The target is a PilZ domain-containing protein from Bacillales.

Target sequence: MPGRSEGHQREFFRLRLEYALCADMTIVLVKGKTMEIGSTQVLIEDIGAGGLRFLSHLKMPANDQLVLQFATELCGQALKMYGHVVRTIPWETDYYEYAVRFTMEEEQHLEINRLVNRLAIRYRQKRTATEGRFYKGDRLTFLKELAQASLSMRASEA

Starting binder sequence: MKKFNKNTNWEELSQEEQHDFIIDFKEVLKEVKKLKTKKEKIKKMKKLLKKLLKKYGGLEFIAIALYFAIGLGLLPDLTNEDAEEIIKDLQ

In silico complex, binder last:
């Protein structure tokens, strides 16, 4: 890795997505060994080699103790990413924006970088619809529907 | 030599202990889901999470797991406010 004596180079290759990228998120225990409690869908707002930002209805503090897995599809390719929340930003009442720092093998960082660069090139050239789990609707409506699934189950059990 | 307490960090657990915690936590969810009422679920959750706290320590990572499970809809009767009550009881 080139030296960083010139200062910290954050945000070099973070691509803001035209449409949010839907991903399945879960907790994992160990790199290479996963123990899922379950998963939920989240909406990724930007992504780069070093991390991502996502929107969710889940309340989660910033924490480096537990690793989150994000599984999605980008440019026709299945993609799994691992990281932890480094910042929590309230977005709407009961809905949150999180910044994630990746904690992955170098090979996985390179794969993400290749896919993100490919998408960035497509954006500059022609805005061609890209293969992936992009969500084109209202972000808050999407998350409210996920939250309501839990509420609907409570009503049926009462 | 006991090294686990309320302040145990996740990385203080071995990979095997972390794995065992998740298995045990999933069992807690299964047991609690069987109950009929919200009050019974909260009471059982408090009891079972106290056992996990004694076994692994780490009130903070237990709280994270609980909030995550509720947000995933694995405990649809429970809210974040219910989780706060349960966690307060563990202190």
């Amino acid at each position: 890795m080139p030296g960083r004596s010139e200062g910290h180079q954050r945000e070099f290759f973070r691509l803001r997505l035209e449409y949010a990228l839907c991903a399945d998120m879960t907790i994992v225990l160990v790199k290479g060994k996963t123990m899922e409690i379950g998963s939920t869908q989240v909406l990724i707002e930007d992504i780069g080699a070093g991390g991502l930002r996502f929107l969710s209805h889940l309340k989660m503090p910033a924490n480096d103790q537990l690793v989150l897995q994000f599984a999605t599809e980008l440019c026709g390719q299945a993609l799994k990413m691992y990281g932890h929340v480094v910042r929590t930003i309230p977005w709407e009442t009961d809905y949150y924006e999180y910044a994630v720092r990746f904690t992955m093998e170098e090979e996985q960082h390179l794969e993400i970088n290749r896919l993100v660069n490919r998408l960035a090139i497509r954006y500059r050239q022609k805005r061609t619809a890209t293969e992936g789990r992009f969500y084109k609707g209202d972000r808050l409506t999407f998350l409210k529907e996920l939250a309501q699934a839990s509420l609907s189950m409570r009503a049926s059990e009462a | 030599m006991k090294k686990f307490n309320k302040n145990t960090n996740w990385e203080e657990l071995s990979q095997e202990e972390q794995h065992d915690f998740i298995i045990d936590f999933k069992e807690v969810l299964k047991e609690v889901k069987k109950l009929k009422t919200k009050k019974e679920k909260i009471k059982k959750m408090k009891k079972l999470l106290k056992k996990l706290l004694k076994k692994y320590g780490g009130l903070e990572f237990i709280a994270i797991a609980l909030y995550f499970a509720i947000g995933l809809g694995l405990l649809p009767d429970l809210t974040n406010e219910d989780a706060e009550e349960i966690i307060k009881d563990l202190q």

Every structure and effect described here comes from computer prediction, not from measurement.

The first variant swaps the binder's Q to E at position 15 and L to K at position 72. Q15 rests on the target's V30, and L72 covers the target's I37, G38, S39 and T40. The pair is computed to be unfavorable. The variant cannot be placed reliably on the target, perhaps because both swaps bring charge to uncharged contacts.

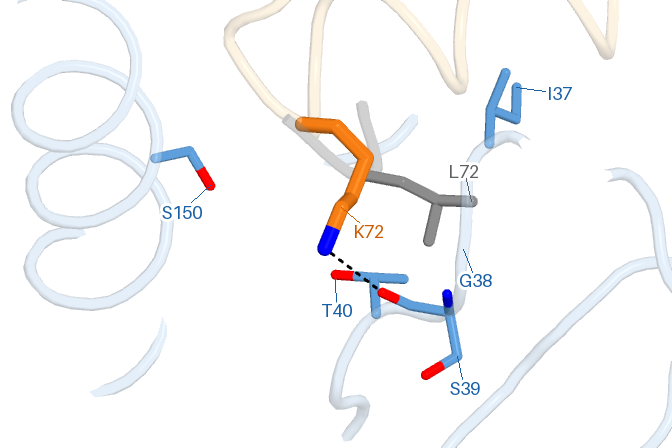
L to K at position 72 near the target's I37 to T40, with the old side chain gray, the new one orange and target residues blue. Dashes in these pictures mark polar contacts in a single prediction; the text follows the consensus of the predictions, so the two can differ.

Still working from the starting binder, the next variant swaps H to L at position 19, F to M at 68 and P to L at 76. On the target, H19 touches M35, F68 lies against M25, T26, I27, L58 and M60, and P76 meets R154. This is expected to be a weaker binder. Its placement is also uncertain; losing the broad ring at 68 is a plausible cause.

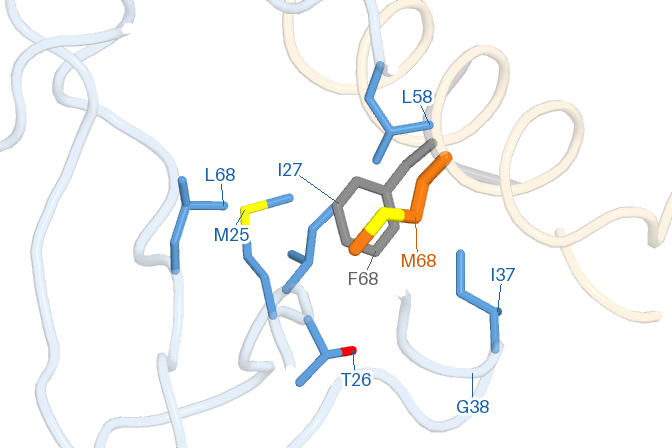
F to M at position 68, with the target's M25, T26, I27 and L58.

Q to I at position 18 comes with E to A at 84. Q18 grazes the target's L29 and V30, while E84 forms a salt bridge with the target's K59. Predicted binding is about unchanged. The binder shifts, I18 brushes the target's K33, and A84 makes no lasting contact, so the salt bridge appears dispensable.

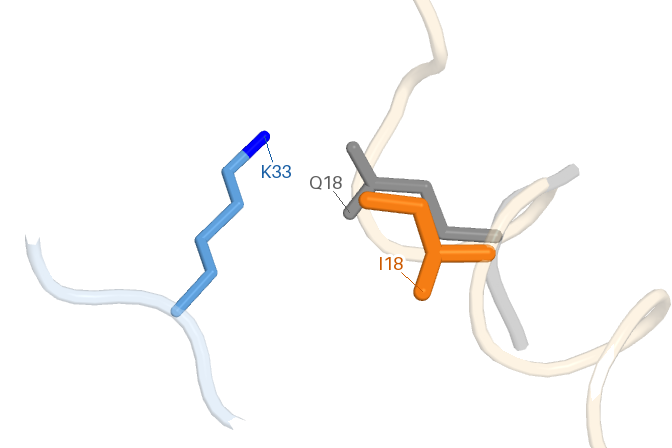
Q to I at position 18 near the target's K33, with the old binder overlaid on the new pose.

Another variant swaps F to Y at position 25 and A to I at 65. F25 leans on the target's I37, and A65 has no consistent partner. Together they are predicted to boost binding greatly, and the variant becomes the parent sequence for further swaps. Y25 now meets the target's M35, and I65 reaches both L29 and M35, probably filling hydrophobic space that alanine leaves empty.

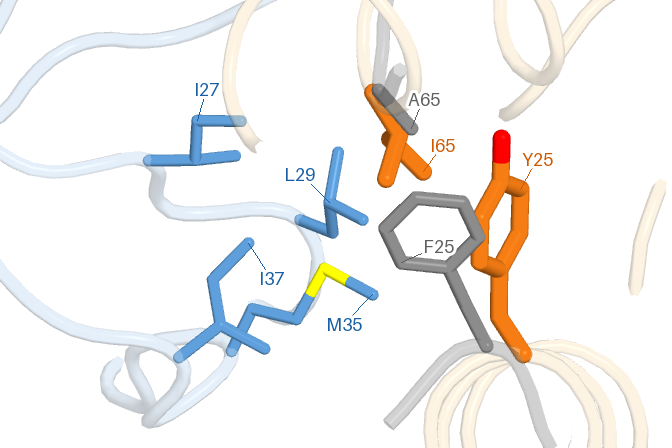
A to I at position 65 and F to Y at 25, with the target's I27, L29, M35 and I37.

W to L at position 10 is paired with Y back to F at 25. W10 packs against the target's L29 and hydrogen-bonds to its backbone; Y25 touches the target's M35. The computed effect is neutral, and the parent sequence stays. L10 contacts the target's L29 and V30, while F25 has no stable partner. This hints that I65 supplies most of the preceding gain, though new contacts nearby could mask a loss.

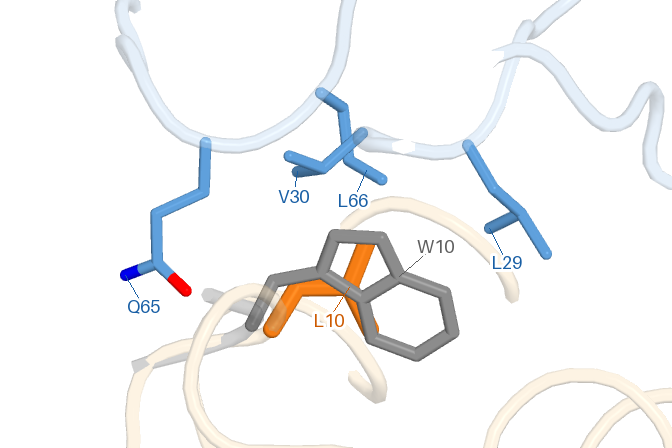
W to L at position 10, with the target's L29, V30, Q65 and L66.

Next come G to Q at position 71 and L to T at 72. The backbone of G71 hydrogen-bonds to the target's H57, and L72 spans the target's I37 to T40. The combination is computed to be strongly unfavorable. Both new residues hydrogen-bond to the target backbone, Q71 at K59 and T72 at I37, but the H57 bond disappears. Polar groups may be poor substitutes for a close, nonpolar fit.

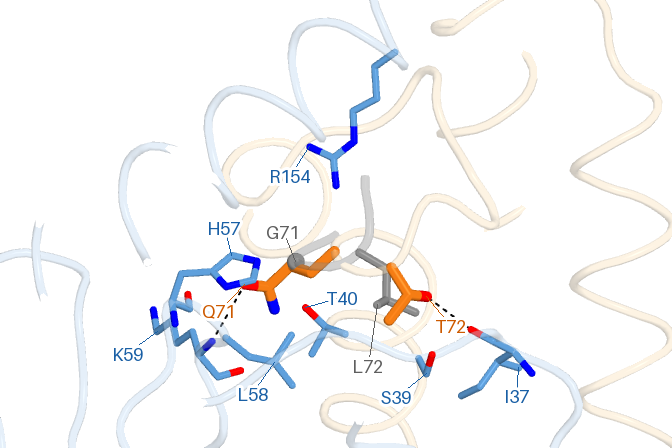
G to Q at position 71 and L to T at 72, with the target's I37, S39, H57 and K59.

F to W at position 68 accompanies L to K at 72. On the target, F68 sits among M25, T26, I27, I37 and L58, and L72 along I37 to T40. These swaps are predicted to diminish binding. W68 keeps the ring's contacts and adds the target's M60, whereas K72 gives up I37 and T40 and bonds to the S39 backbone. Partly burying lysine's charge may be the cost.

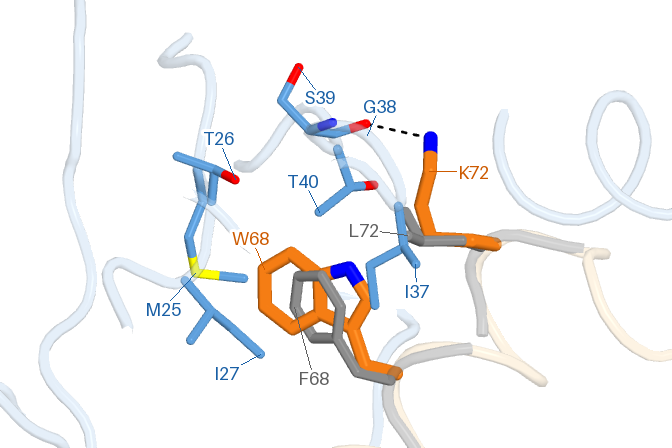
F to W at position 68 and L to K at 72, with the target's M25 to I27 and I37 to T40.

The same binder residues, with the same starting contacts, are then swapped F to M at position 68 and L to Q at 72. A much weaker binder is expected. No dependable arrangement emerges, so any reason is tentative, but the variant loses an aromatic ring and gains a polar group in one patch.

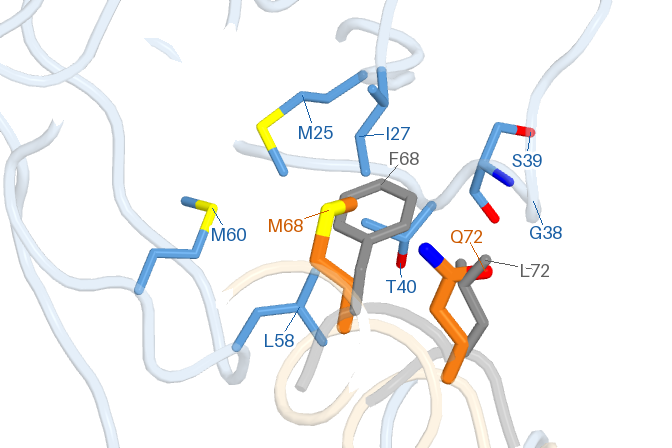
F to M at position 68 and L to Q at 72, with the target's I27, G38, S39 and L58.

The following variant swaps I to Y at position 64, L to I at 72 and P to F at 76. On the target, I64 touches P61, N63 and L66, L72 covers I37 to T40, and P76 meets R154. The set is computed to be favorable and becomes the parent sequence. Y64 extends to the target's I27 and M60, I72 keeps leucine's contacts, and F76 adds the target's L151. The rings probably bury more surface, though no swap is tested alone.

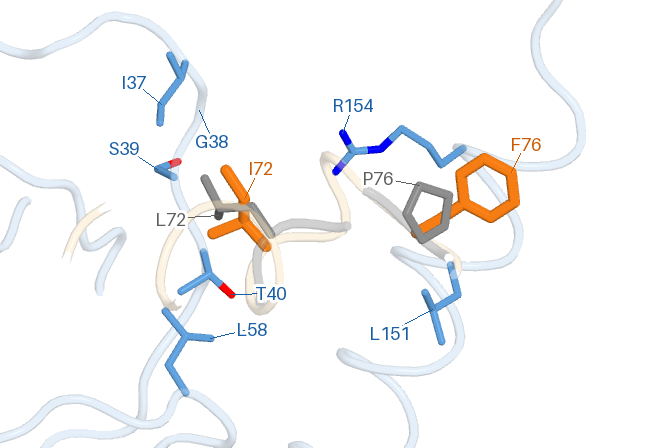
L to I at position 72 and P to F at 76, with the target's I37 to T40, L151 and R154.

Y to L at position 64 is combined with F to L at 68. Both rings contact the target's I27, with Y64 also on M60, P61, N63 and L66, and F68 on T26, I37 and L58. Binding is predicted to diminish sharply. L64 loses the target's I27 and P61, and L68 loses I37 and L58. Leucine seems too small to cover this surface.

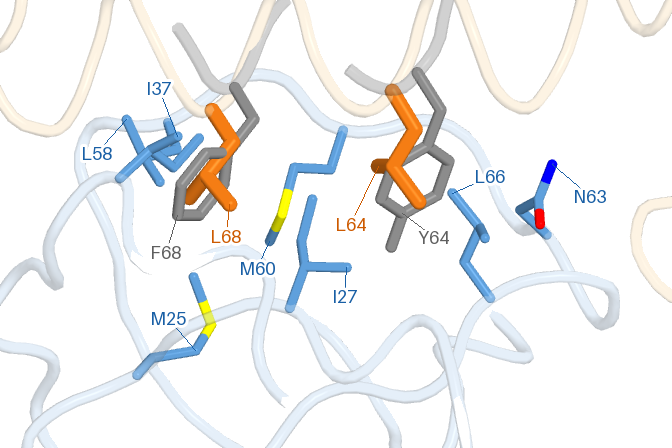
Y to L at position 64 and F to L at 68, with the target's I27, I37, L58 and L66.

H to Y at position 19 joins I to V at 72. H19 only skims the target's K33, and I72 lies along the target's I37 to T40. The result is expected to be a stronger binder and is the new parent sequence. Y19 packs against the target's L29, V30 and K33, while V72 touches just G38 and S39. The larger ring may add useful packing, and valine may sit more easily against the target's loop.

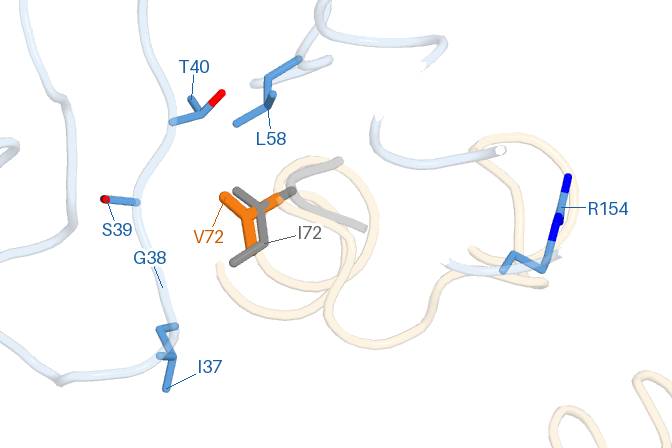
I to V at position 72, with the target's I37 to T40.

In a binder loop, L to K at position 74 comes with D to G at 77. L74 lightly touches the target's I37, and D77 the target's R154. This pair is computed to be unfavorable. G77 remains marginal, while K74 presses on I37, possibly placing charge too near a hydrophobic side chain.

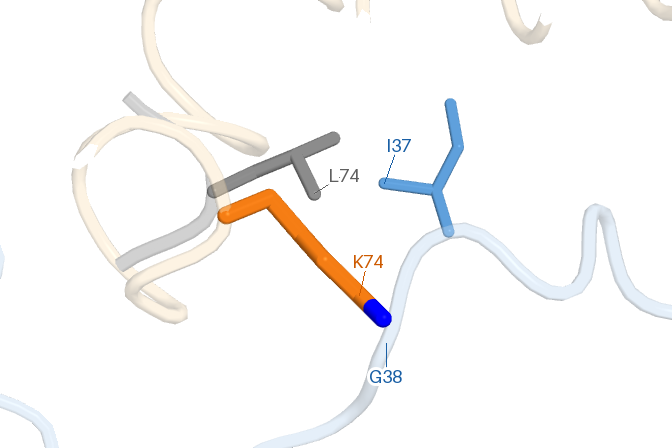
L to K at position 74, with the target's I37 and G38.

N to K at position 9 is then paired with D to G at 77. N9 hydrogen-bonds to the target's Q65, and D77 grazes the target's R154. Little change in binding is predicted, and the parent sequence is kept. K9 still touches Q65 without the bond, and G77 loses contact. Both swaps seem tolerated, which points toward K74 in the previous variant.

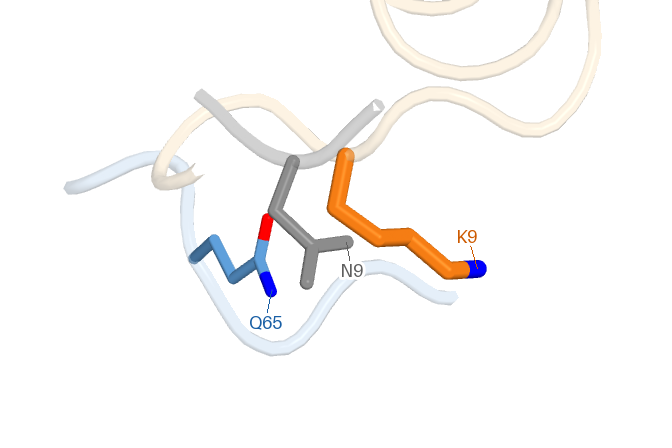
N to K at position 9, with the target's Q65.

A related variant repeats N to K at position 9 and D to G at 77, adding L to I at 75, where leucine has no regular target contact. It is expected to bind more weakly than the parent sequence. I75 just reaches the target's R154, and the binder's W10 loses the target's M35. The comparison implicates I75, though its contacts do not explain why.

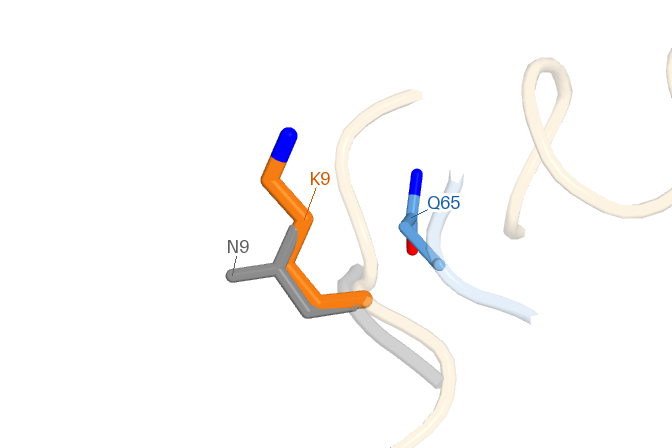
N to K at position 9, beside the target's Q65.

N to K at position 9 is also combined with V to L at 72. N9 bonds to the target's Q65, and V72 sits on the target's G38 and S39. The effect is computed to be very unfavorable. L72 regains the target's I37 and T40, but the binder's F68 loses G38 and its W10 loses M35. Since K9 appears tolerated, leucine is the likelier cause, perhaps by crowding the interface.

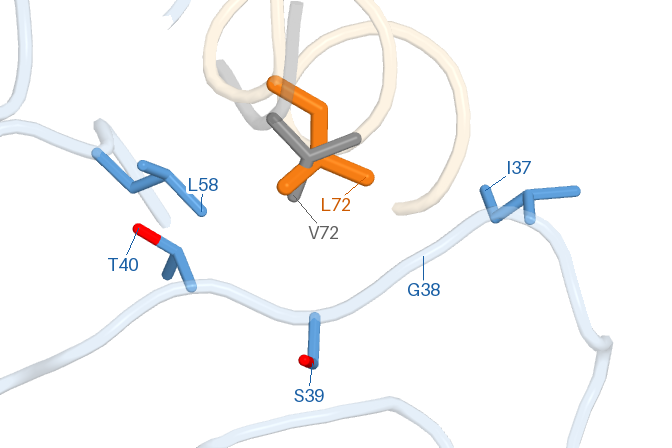
V to L at position 72, with the target's I37 to T40 and L58.

Y to W at position 19 comes with N to P at 80. Y19 contacts the target's L29, V30 and K33, and N80 the target's K59. The swaps are predicted to diminish binding greatly. W19 retains only K33, while P80 still meets K59. Tryptophan may fit poorly, or proline may disturb its helix.

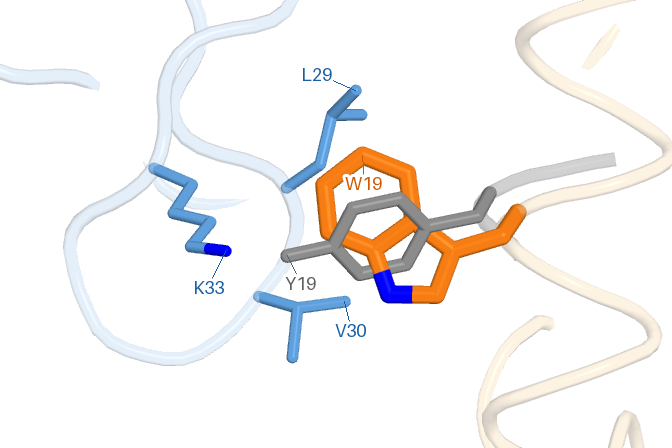
Y to W at position 19, with the target's L29, V30 and K33.

The best design overall carries Y19, Y25, Y64, I65, V72 and F76, and is expected to be a much stronger binder than the starting one, with a confidently modelled interface.

Final binder sequence: MKKFNKNTNWEELSQEEQYDFIIDYKEVLKEVKKLKTKKEKIKKMKKLLKKLLKKYGGLEFIAYILYFAIGVGLLFDLTNEDAEEIIKDLQ

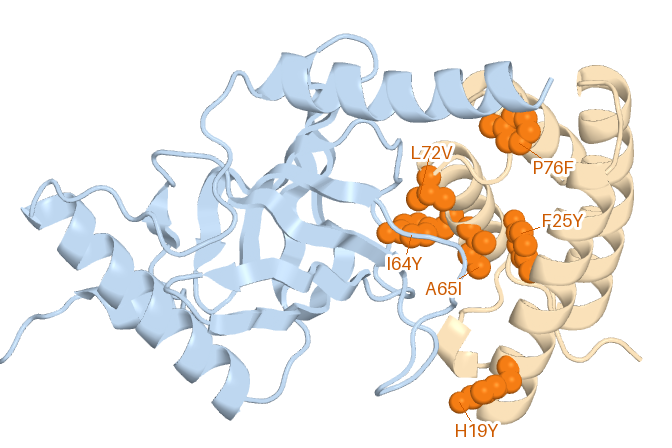
The final complex, with the target pale blue, the binder pale orange and changed side chains as orange spheres.

The predictions favor broad hydrophobic coverage of this target. Aromatic rings at binder positions 64 and 68 cover the target's I27, L58 and L66, while isoleucine at 65 and tyrosine at 19 pack around its M35, L29 and V30. Position 72 suits a compact, nonpolar, beta-branched residue against the target's G38 and S39, beside a glycine at 71 whose backbone bonds to the target's H57. Phenylalanine at 76 sits on the target's R154. Polar contacts from binder positions 9 and 84 seem optional. Though mostly tested in combination, the swaps to avoid are polar or charged residues at 71, 72 and 74, a return to leucine at 72, isoleucine at 75, smaller side chains at 64 and 68, and tryptophan at 19 with proline at 80.